The target is an exosortase system-associated protein of the TIGR04073 family, from Methylococcaceae.

Target sequence: MKQFRTLTLATAFALMTLASGAQADSAQKFGRGLAGMTCGVLELPGNIVKETRAKGPIGIPVGLALGVGMIVTRELVGVYEFLTAPFPVPPGFRPILSPEYPWDYFK

Starting nanobody, numbered sequentially: QVQLQESGGGLVQAGGSLRLSCAASGSSIINYLLGWYRQAPGKQRELVAVIHVTTGFYADSVKGRFTISRDNAKNTVYLQMDSLRPEDTAVYYCNAEDIPRDELDYWGQGTQVTVSS

Backbone model:
């Protein structure tokens, strides 16, 4: 009786830990999608910062031009990742955009 | 992946003109931020020009003299250099930056431009 309960609990725990890895990746994709949808406007100041760091003062107008386009891109990709979060598309639940989160421009 | 090859460099007299070409292979350049950088001996690499879609952005030192353009059908970006000065002597590098997704920068091997007085 005790040994059967112990084996059953250990087996259930092992199955739960294996499933948690796939759920964790799906949950991360869901959260990433939500972050992109809600914080996509950060692409504008983020690209200005990125381009100014890389190119000096000319990076300000370049970053502005890139940032406007990237707001739209981040929002669309955010919707995609949010709606497809349970599925490994792309394989491995990999991020589509770089940086992975809109606030990563400021690190 | 994108591979970039520069061409069109050479020796030219001050006040002359050159057109640099950068042919891309491996994928289309349409979604890239394309640019030209230059590095003179003993100096840091400096930005010359970038083009986003159809809009060119230029360093102050080359404004009004240099023109960046692109031909998406030929998968090529150009730098038209007019009114060349000896200070423009450098190795010119083509650059492609993948805006939305992947590797941040692709670089060519460079082409030498020498402007004699």
């Amino acid at each position: 009786m005790k040994q059967f309960r112990t084996l059953t609990l250990a087996t259930a725990f092992a199955l739960m830990t294996l499933a948690s890895g796939a759920q964790a990746d799906s949950a991360q994709k869901f959260g990433r999608g939500l972050a992109g949808m809600t914080c996509g406007v950060l692409e504008l100041p983020g690209n200005i910062v990125k381009e100014t760091r890389a190119k000096g003062p000319i990076g300000i107008p370049v970053g502005l031009a890139l940032g406007v386009g990237m707001i739209v891109t981040r929002e669309l990709v955010g919707v995609y990742e949010f709606l497809t979060a349970p599925f490994p598309v792309p394989p491995g639940f990999r991020p589509i955009l770089s940086p992975e989160y809109p606030w990563d421009y400021f690190k | 992946q994108v591979q970039l090859q520069e061409s069109g460099g050479g020796l030219v007299q001050a006040g002359g003109s050159l057109r640099l070409s950068c042919a891309a292979s491996g994928s289309s350049i349409i979604n890239y931020l394309l640019g030209w950088y230059r590095q003179a001996p003993g100096k840091q690499r400096e930005l010359v020009a970038v083009i986003h879609v159809t809009t060119g952005f230029y360093a102050d030192s080359v404004k009004g003299r240099f023109t960046i353009s692109r031909d998406n059908a030929k998968n090529t970006v150009y730098l038209q250099m007019d009114s060349l000065r000896p200070e423009d002597t450098a190795v010119y590098y083509c650059n492609a930056e993948d805006i939305p997704r992947d590797e941040l920068d692709y670089w060519g091997q460079g082409t030498q431009v020498t402007v004699s007085s």

All structures and effects on binding described here come from a predictive model, not from measurement.

The first step is L33F, in the binder's CDR1, where leucine rests against the target's V62. Computed binding goes down sharply. The model cannot place the variant reliably, perhaps because the ring does not fit where leucine sits.

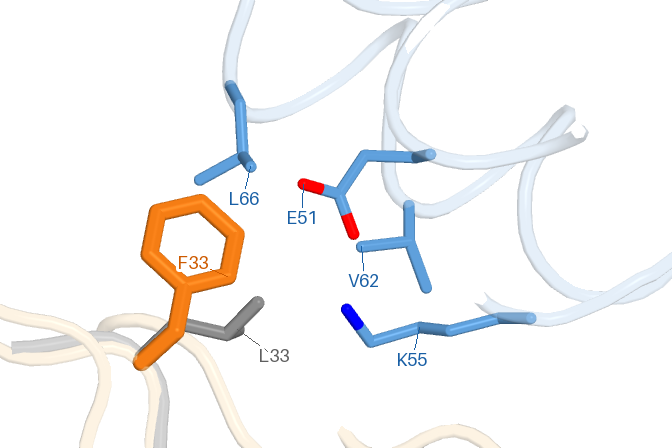
L33F overlaid on the parent's pose near E51, K55, V62 and L66, with the old side chain gray, the new orange and target residues blue. The close-ups each come from a single predicted structure, whose polar contacts are dashed; the text counts only contacts that most of the models share.

Next comes Y58T+P100I. The binder's Y58 (CDR2) grazes target I58, while P100 (CDR3) brushes target M70 and I96–S98. The modelled interface deteriorates. Threonine still grazes I58, and isoleucine meets L97 and forms a backbone hydrogen bond with S98, but the binder's I99 loses target M70. Removing proline may reshape the loop, though either replacement could be responsible.

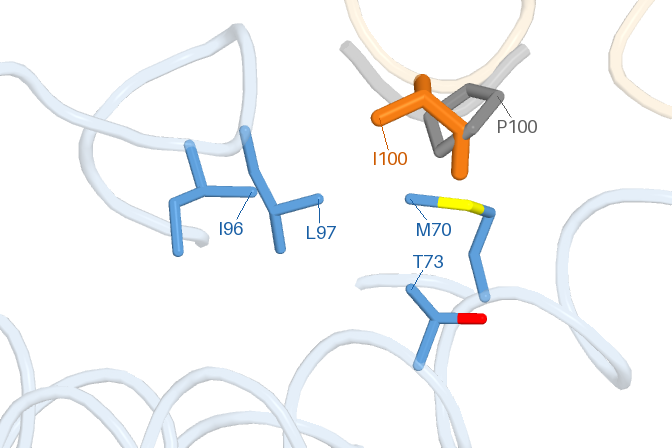
P100I with target M70, T73, I96 and L97.

I99V+D105N alters CDR3, where I99 lies against target L66 and M70 and D105 has no lasting partner. The variant is more likely to bind, by the model, and becomes the parent sequence. Valine keeps both contacts, asparagine makes none, and the binder's D102 and E103 gain hydrogen bonds to target S98. The smaller side chain or the lost charge may let the loop settle closer.

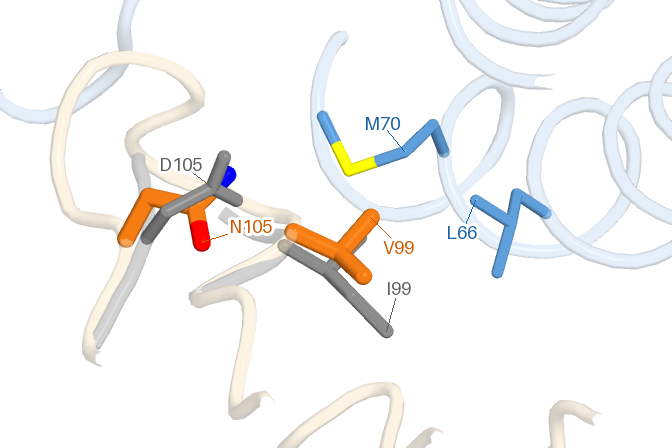
I99V+D105N with target L66 and M70.

H52F+F57I changes two CDR2 residues: H52 touches target A65 and L66, and F57 covers target I58, P61 and V62. Computed binding goes down. The new side chains keep the same partners, but the binder's D102 loses its backbone bond to target S98. Shape probably matters on this helical surface as well as hydrophobicity.

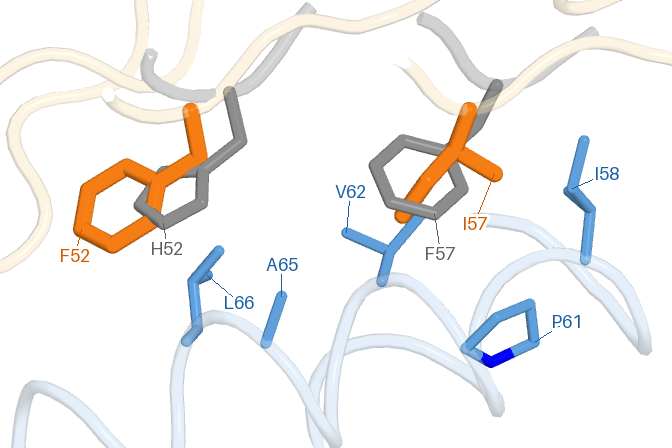
H52F+F57I with target I58, P61, V62, A65 and L66.

D102H replaces a CDR3 aspartate that touches target K50 and hydrogen-bonds to S98. The modelled interface is essentially unchanged, and the parent sequence stays. Histidine touches K50, S98 and P99 and bonds to the S98 backbone, apparently an even exchange.

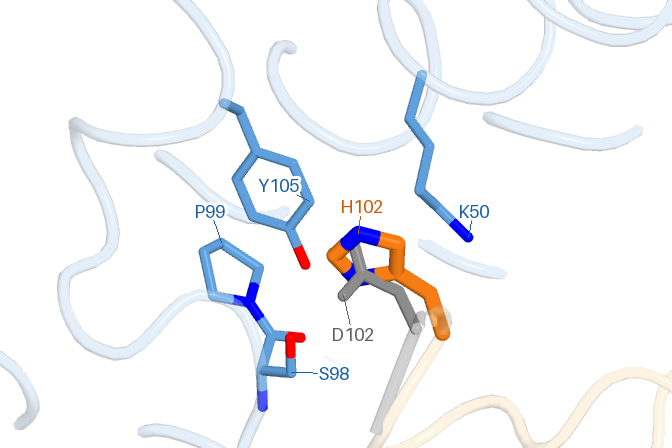
D102H with target K50, S98, P99 and Y105.

The following step, D98H, concerns a CDR3 residue with no persistent target contact. Computed binding goes up, and the replacement is carried forward. Histidine has no steady partner either, but the binder's D102 now forms a salt bridge with target K50. The benefit seems indirect, perhaps through the loop's conformation or reduced negative charge.

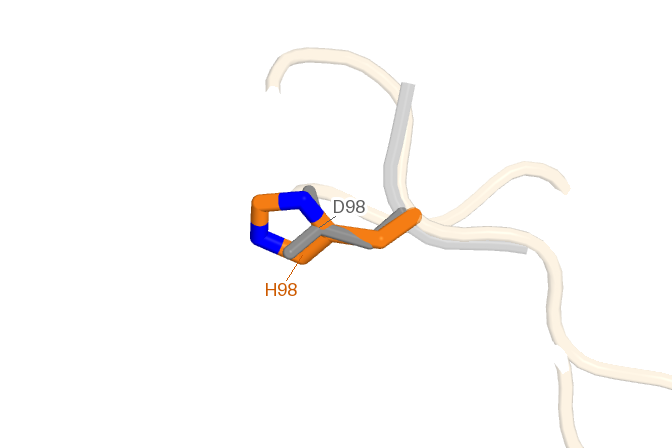
D98H, with no target residue near enough to draw.

In F57D+V99P, the binder's F57 starts on target I58, P61 and V62, and V99 on target L66 and M70. The variant is far less likely to bind, by the model, which finds no dependable arrangement. A charge facing nonpolar residues and a proline restricting CDR3 are both plausible causes.

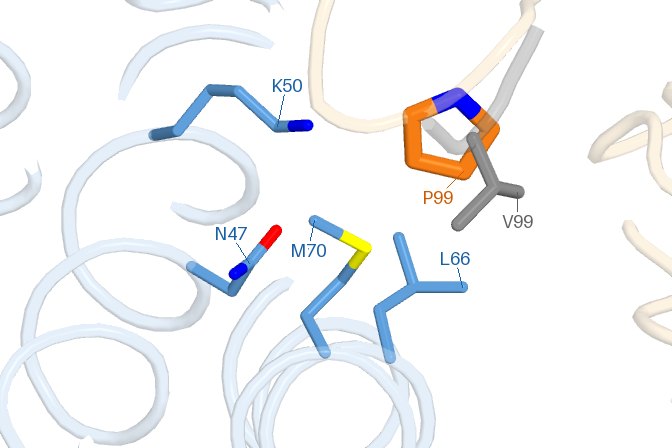
V99P overlaid on the parent's pose, with target N47, K50, L66 and M70.

R101M removes a CDR3 arginine that leans on target I96. The modelled interface deteriorates markedly. Methionine lies against L97 and S98 instead, and the salt bridge from the binder's D102 to target K50 disappears. Arginine's reach or charge may help position this acidic loop.

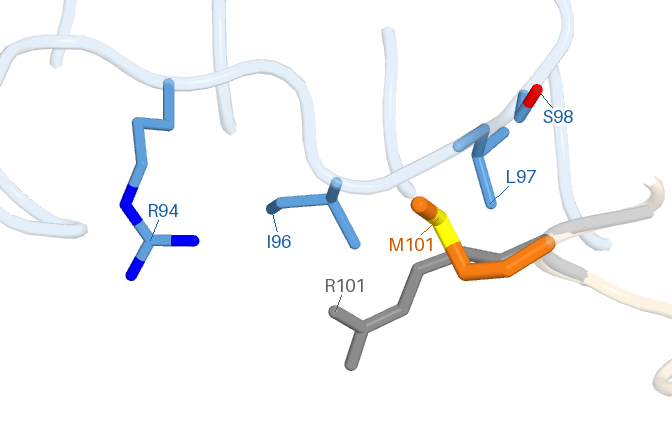
R101M with target R94, I96, L97 and S98.

F57M+D102Q exchanges the binder's ring over target I58, P61 and V62, along with the aspartate bonded to target K50 and S98. Computed binding goes down. Methionine keeps the ring's partners, while glutamine gives up the salt bridge and the S98 bonds, touching K50 and hydrogen-bonding to target N47 and Y105. Either looser packing or the redirected bonds could account for the decline.

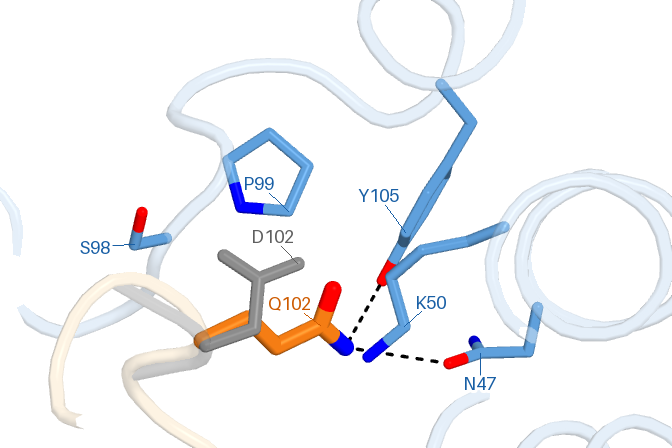
D102Q with target N47, K50, S98, P99 and Y105.

V99M+R101K varies the CDR3 residues that meet target L66 and M70 and target I96, respectively. By the model, this variant is less likely to bind. Methionine holds L66 but not M70, lysine touches I96 and S98, and the binder's V50 picks up target K55. Keeping the positive charge does not suffice in this pair, although the lost M70 contact may be the real cost.

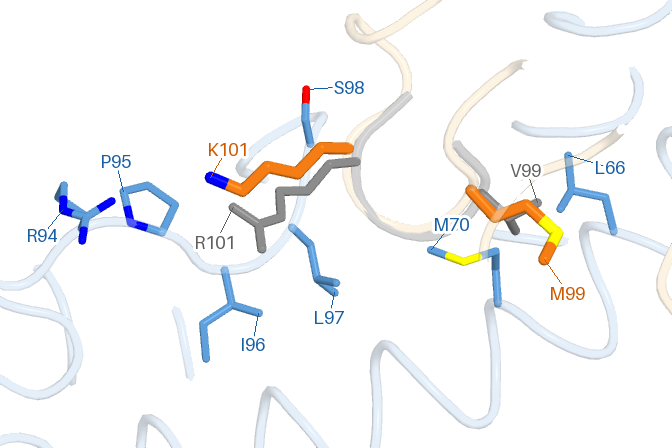
V99M+R101K with target L66, M70 and R94–S98.

L33R returns to the CDR1 leucine, which in the current parent sequence contacts target V62 and L66. Computed binding goes down steeply, and no trustworthy complex emerges. Arginine is probably too large and polar for this spot, and the target's K55 may repel it.

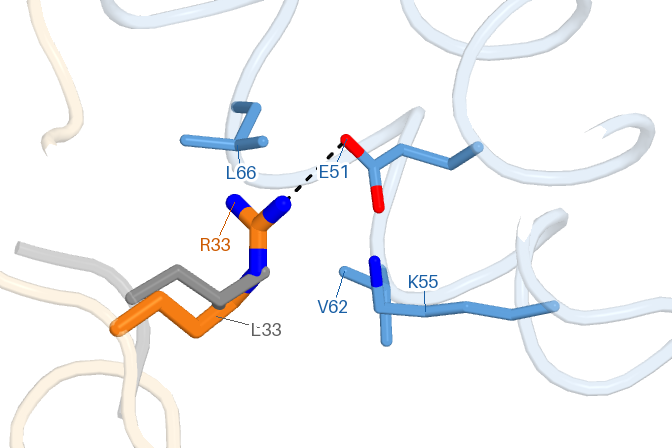
L33R with target E51, K55, V62 and L66.

D102S shortens the binder residue that pairs with target K50 and hydrogen-bonds to S98. Computed binding holds about level, so the parent sequence is kept. Serine merely touches K50. The aspartate's bonds thus appear dispensable, and the lost salt bridge alone is unlikely to explain the R101M result.

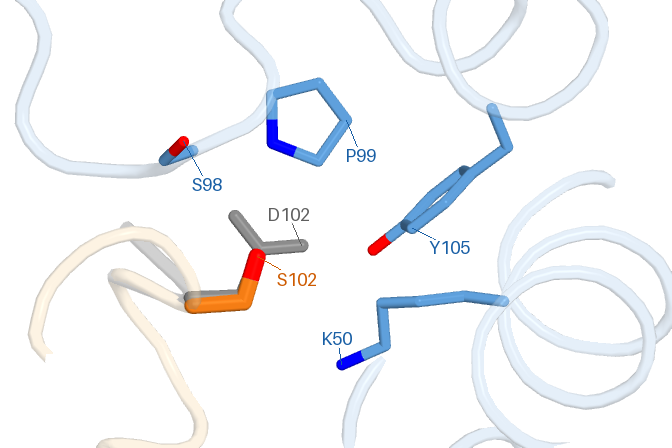
D102S with target K50, S98, P99 and Y105.

F57Y+E97Y adds a hydroxyl to the binder's ring over target I58, P61 and V62, and replaces a CDR3 glutamate that forms salt bridges with target K50 and K55, near E51. The modelled interface deteriorates severely, leaving the binder's position uncertain. Losing the acid between the lysines is a likely cause, but the hydroxyl may contribute.

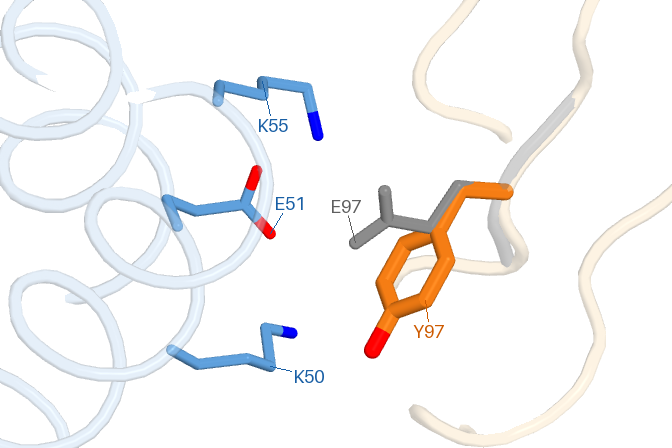
E97Y overlaid on the parent's pose, with target K50, E51 and K55.

With L33E+H52I, the binder gives up the leucine on target V62 and L66 and the histidine on target A65 and L66. It is much less likely to bind, by the model. Glutamate pairs with target K55 but sits near the like-charged E51, and isoleucine shifts to V62 and L66. The binder's E97 loses K55, and D102 loses its packing on K50 and backbone bond to S98. The new salt bridge seems a poor substitute for nonpolar packing, though H52I may share the blame.

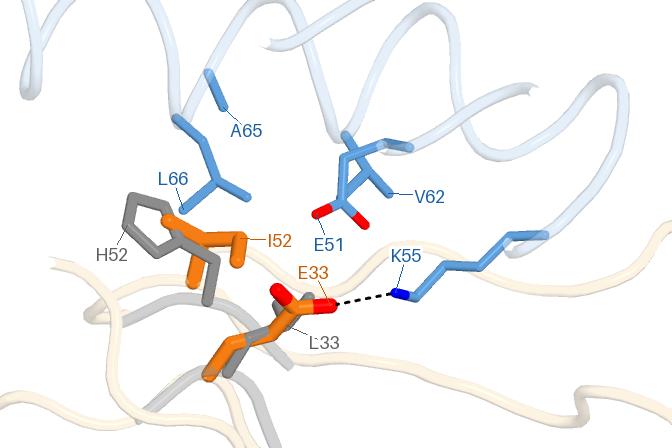
L33E+H52I with target E51, K55, V62, A65 and L66.

L33Y+F57G involves the binder's leucine beside target V62 and L66 and its phenylalanine across target I58, P61 and V62. Computed binding goes down heavily, with no well-defined complex. Tyrosine may crowd the site, as phenylalanine seemed to, while glycine leaves no side chain to cover the helix.

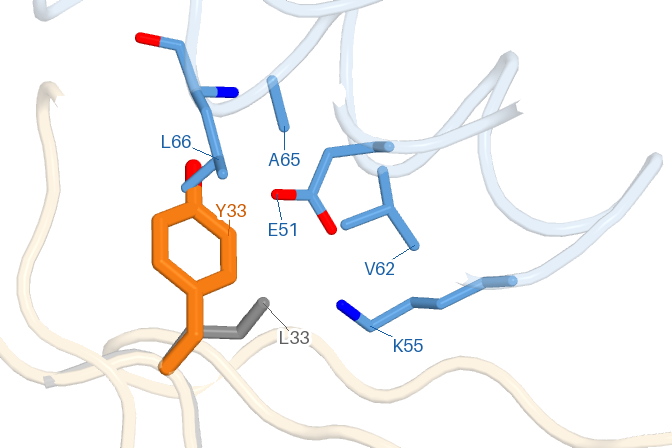
L33Y overlaid on the parent's pose, with target E51, K55, V62, A65 and L66.

T55L+D102P combines a CDR2 threonine that has no stable contact with the CDR3 aspartate bonded to target K50 and S98. The modelled interface improves, and both replacements are kept. Leucine just reaches target A65, and proline rests on S98 without the aspartate's bonds. The binder's E97 also loses its bridge to target K55. These contacts hardly explain the gain; proline may stiffen the loop favorably, or leucine may extend the nonpolar surface.

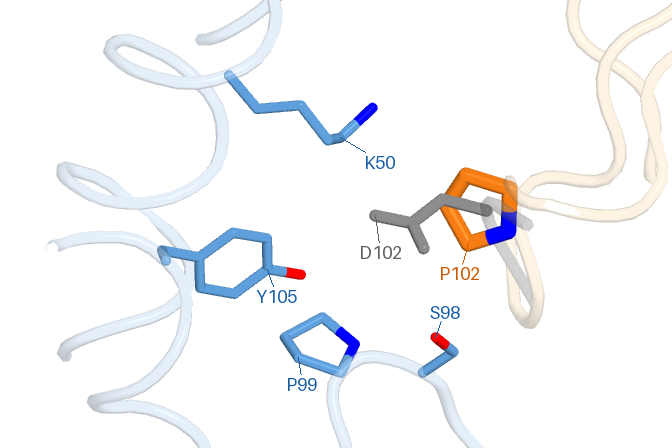
D102P with target K50, S98, P99 and Y105.

This variant, carrying T55L+D98H+I99V+D102P+D105N, is the best overall. The model is confident of its interface and finds it far more likely to bind than the starting nanobody.

Final sequence: QVQLQESGGGLVQAGGSLRLSCAASGSSIINYLLGWYRQAPGKQRELVAVIHVTLGFYADSVKGRFTISRDNAKNTVYLQMDSLRPEDTAVYYCNAEHVPRPELNYWGQGTQVTVSS

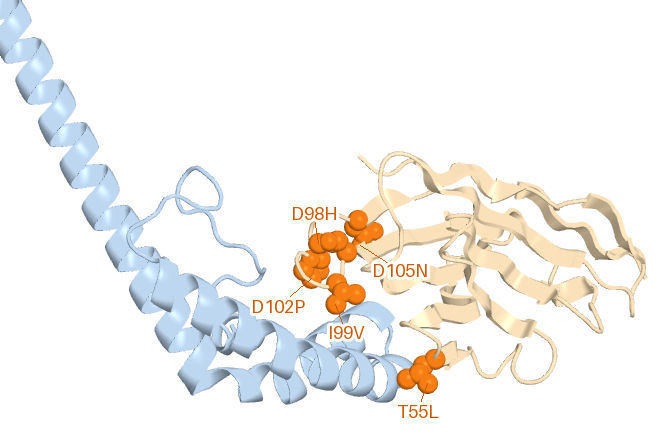
The final complex, with the target pale blue, the binder pale orange and side chains differing from the start as orange spheres.

The predictions favor a binder that covers the target's nonpolar helical surface with closely fitting side chains: L33 on V62, framework L47 on K55 and I58, H52 on A65 and L66, F57 on I58, P61 and V62, and a compact V99 on L66 and M70. They also favor keeping the acid E97 opposite target K50. Along the target's P95–S98 loop, the binder's P100 and E103 hydrogen-bond to S98, while R101 bonds to the P95 backbone and lies against I96 and L97. Binder position 102 needs no charge, accepting histidine, serine and, alongside T55L, proline. Removing acids that lack a partner, at binder positions 98 and 105, accompanies predicted gains.

The clearest things to avoid, by the model, are aromatic or charged residues at binder position 33 and methionine in place of R101. Every variant altering H52, F57, E97 or P100 also has lower computed binding, though each carries a second replacement that leaves the cause open.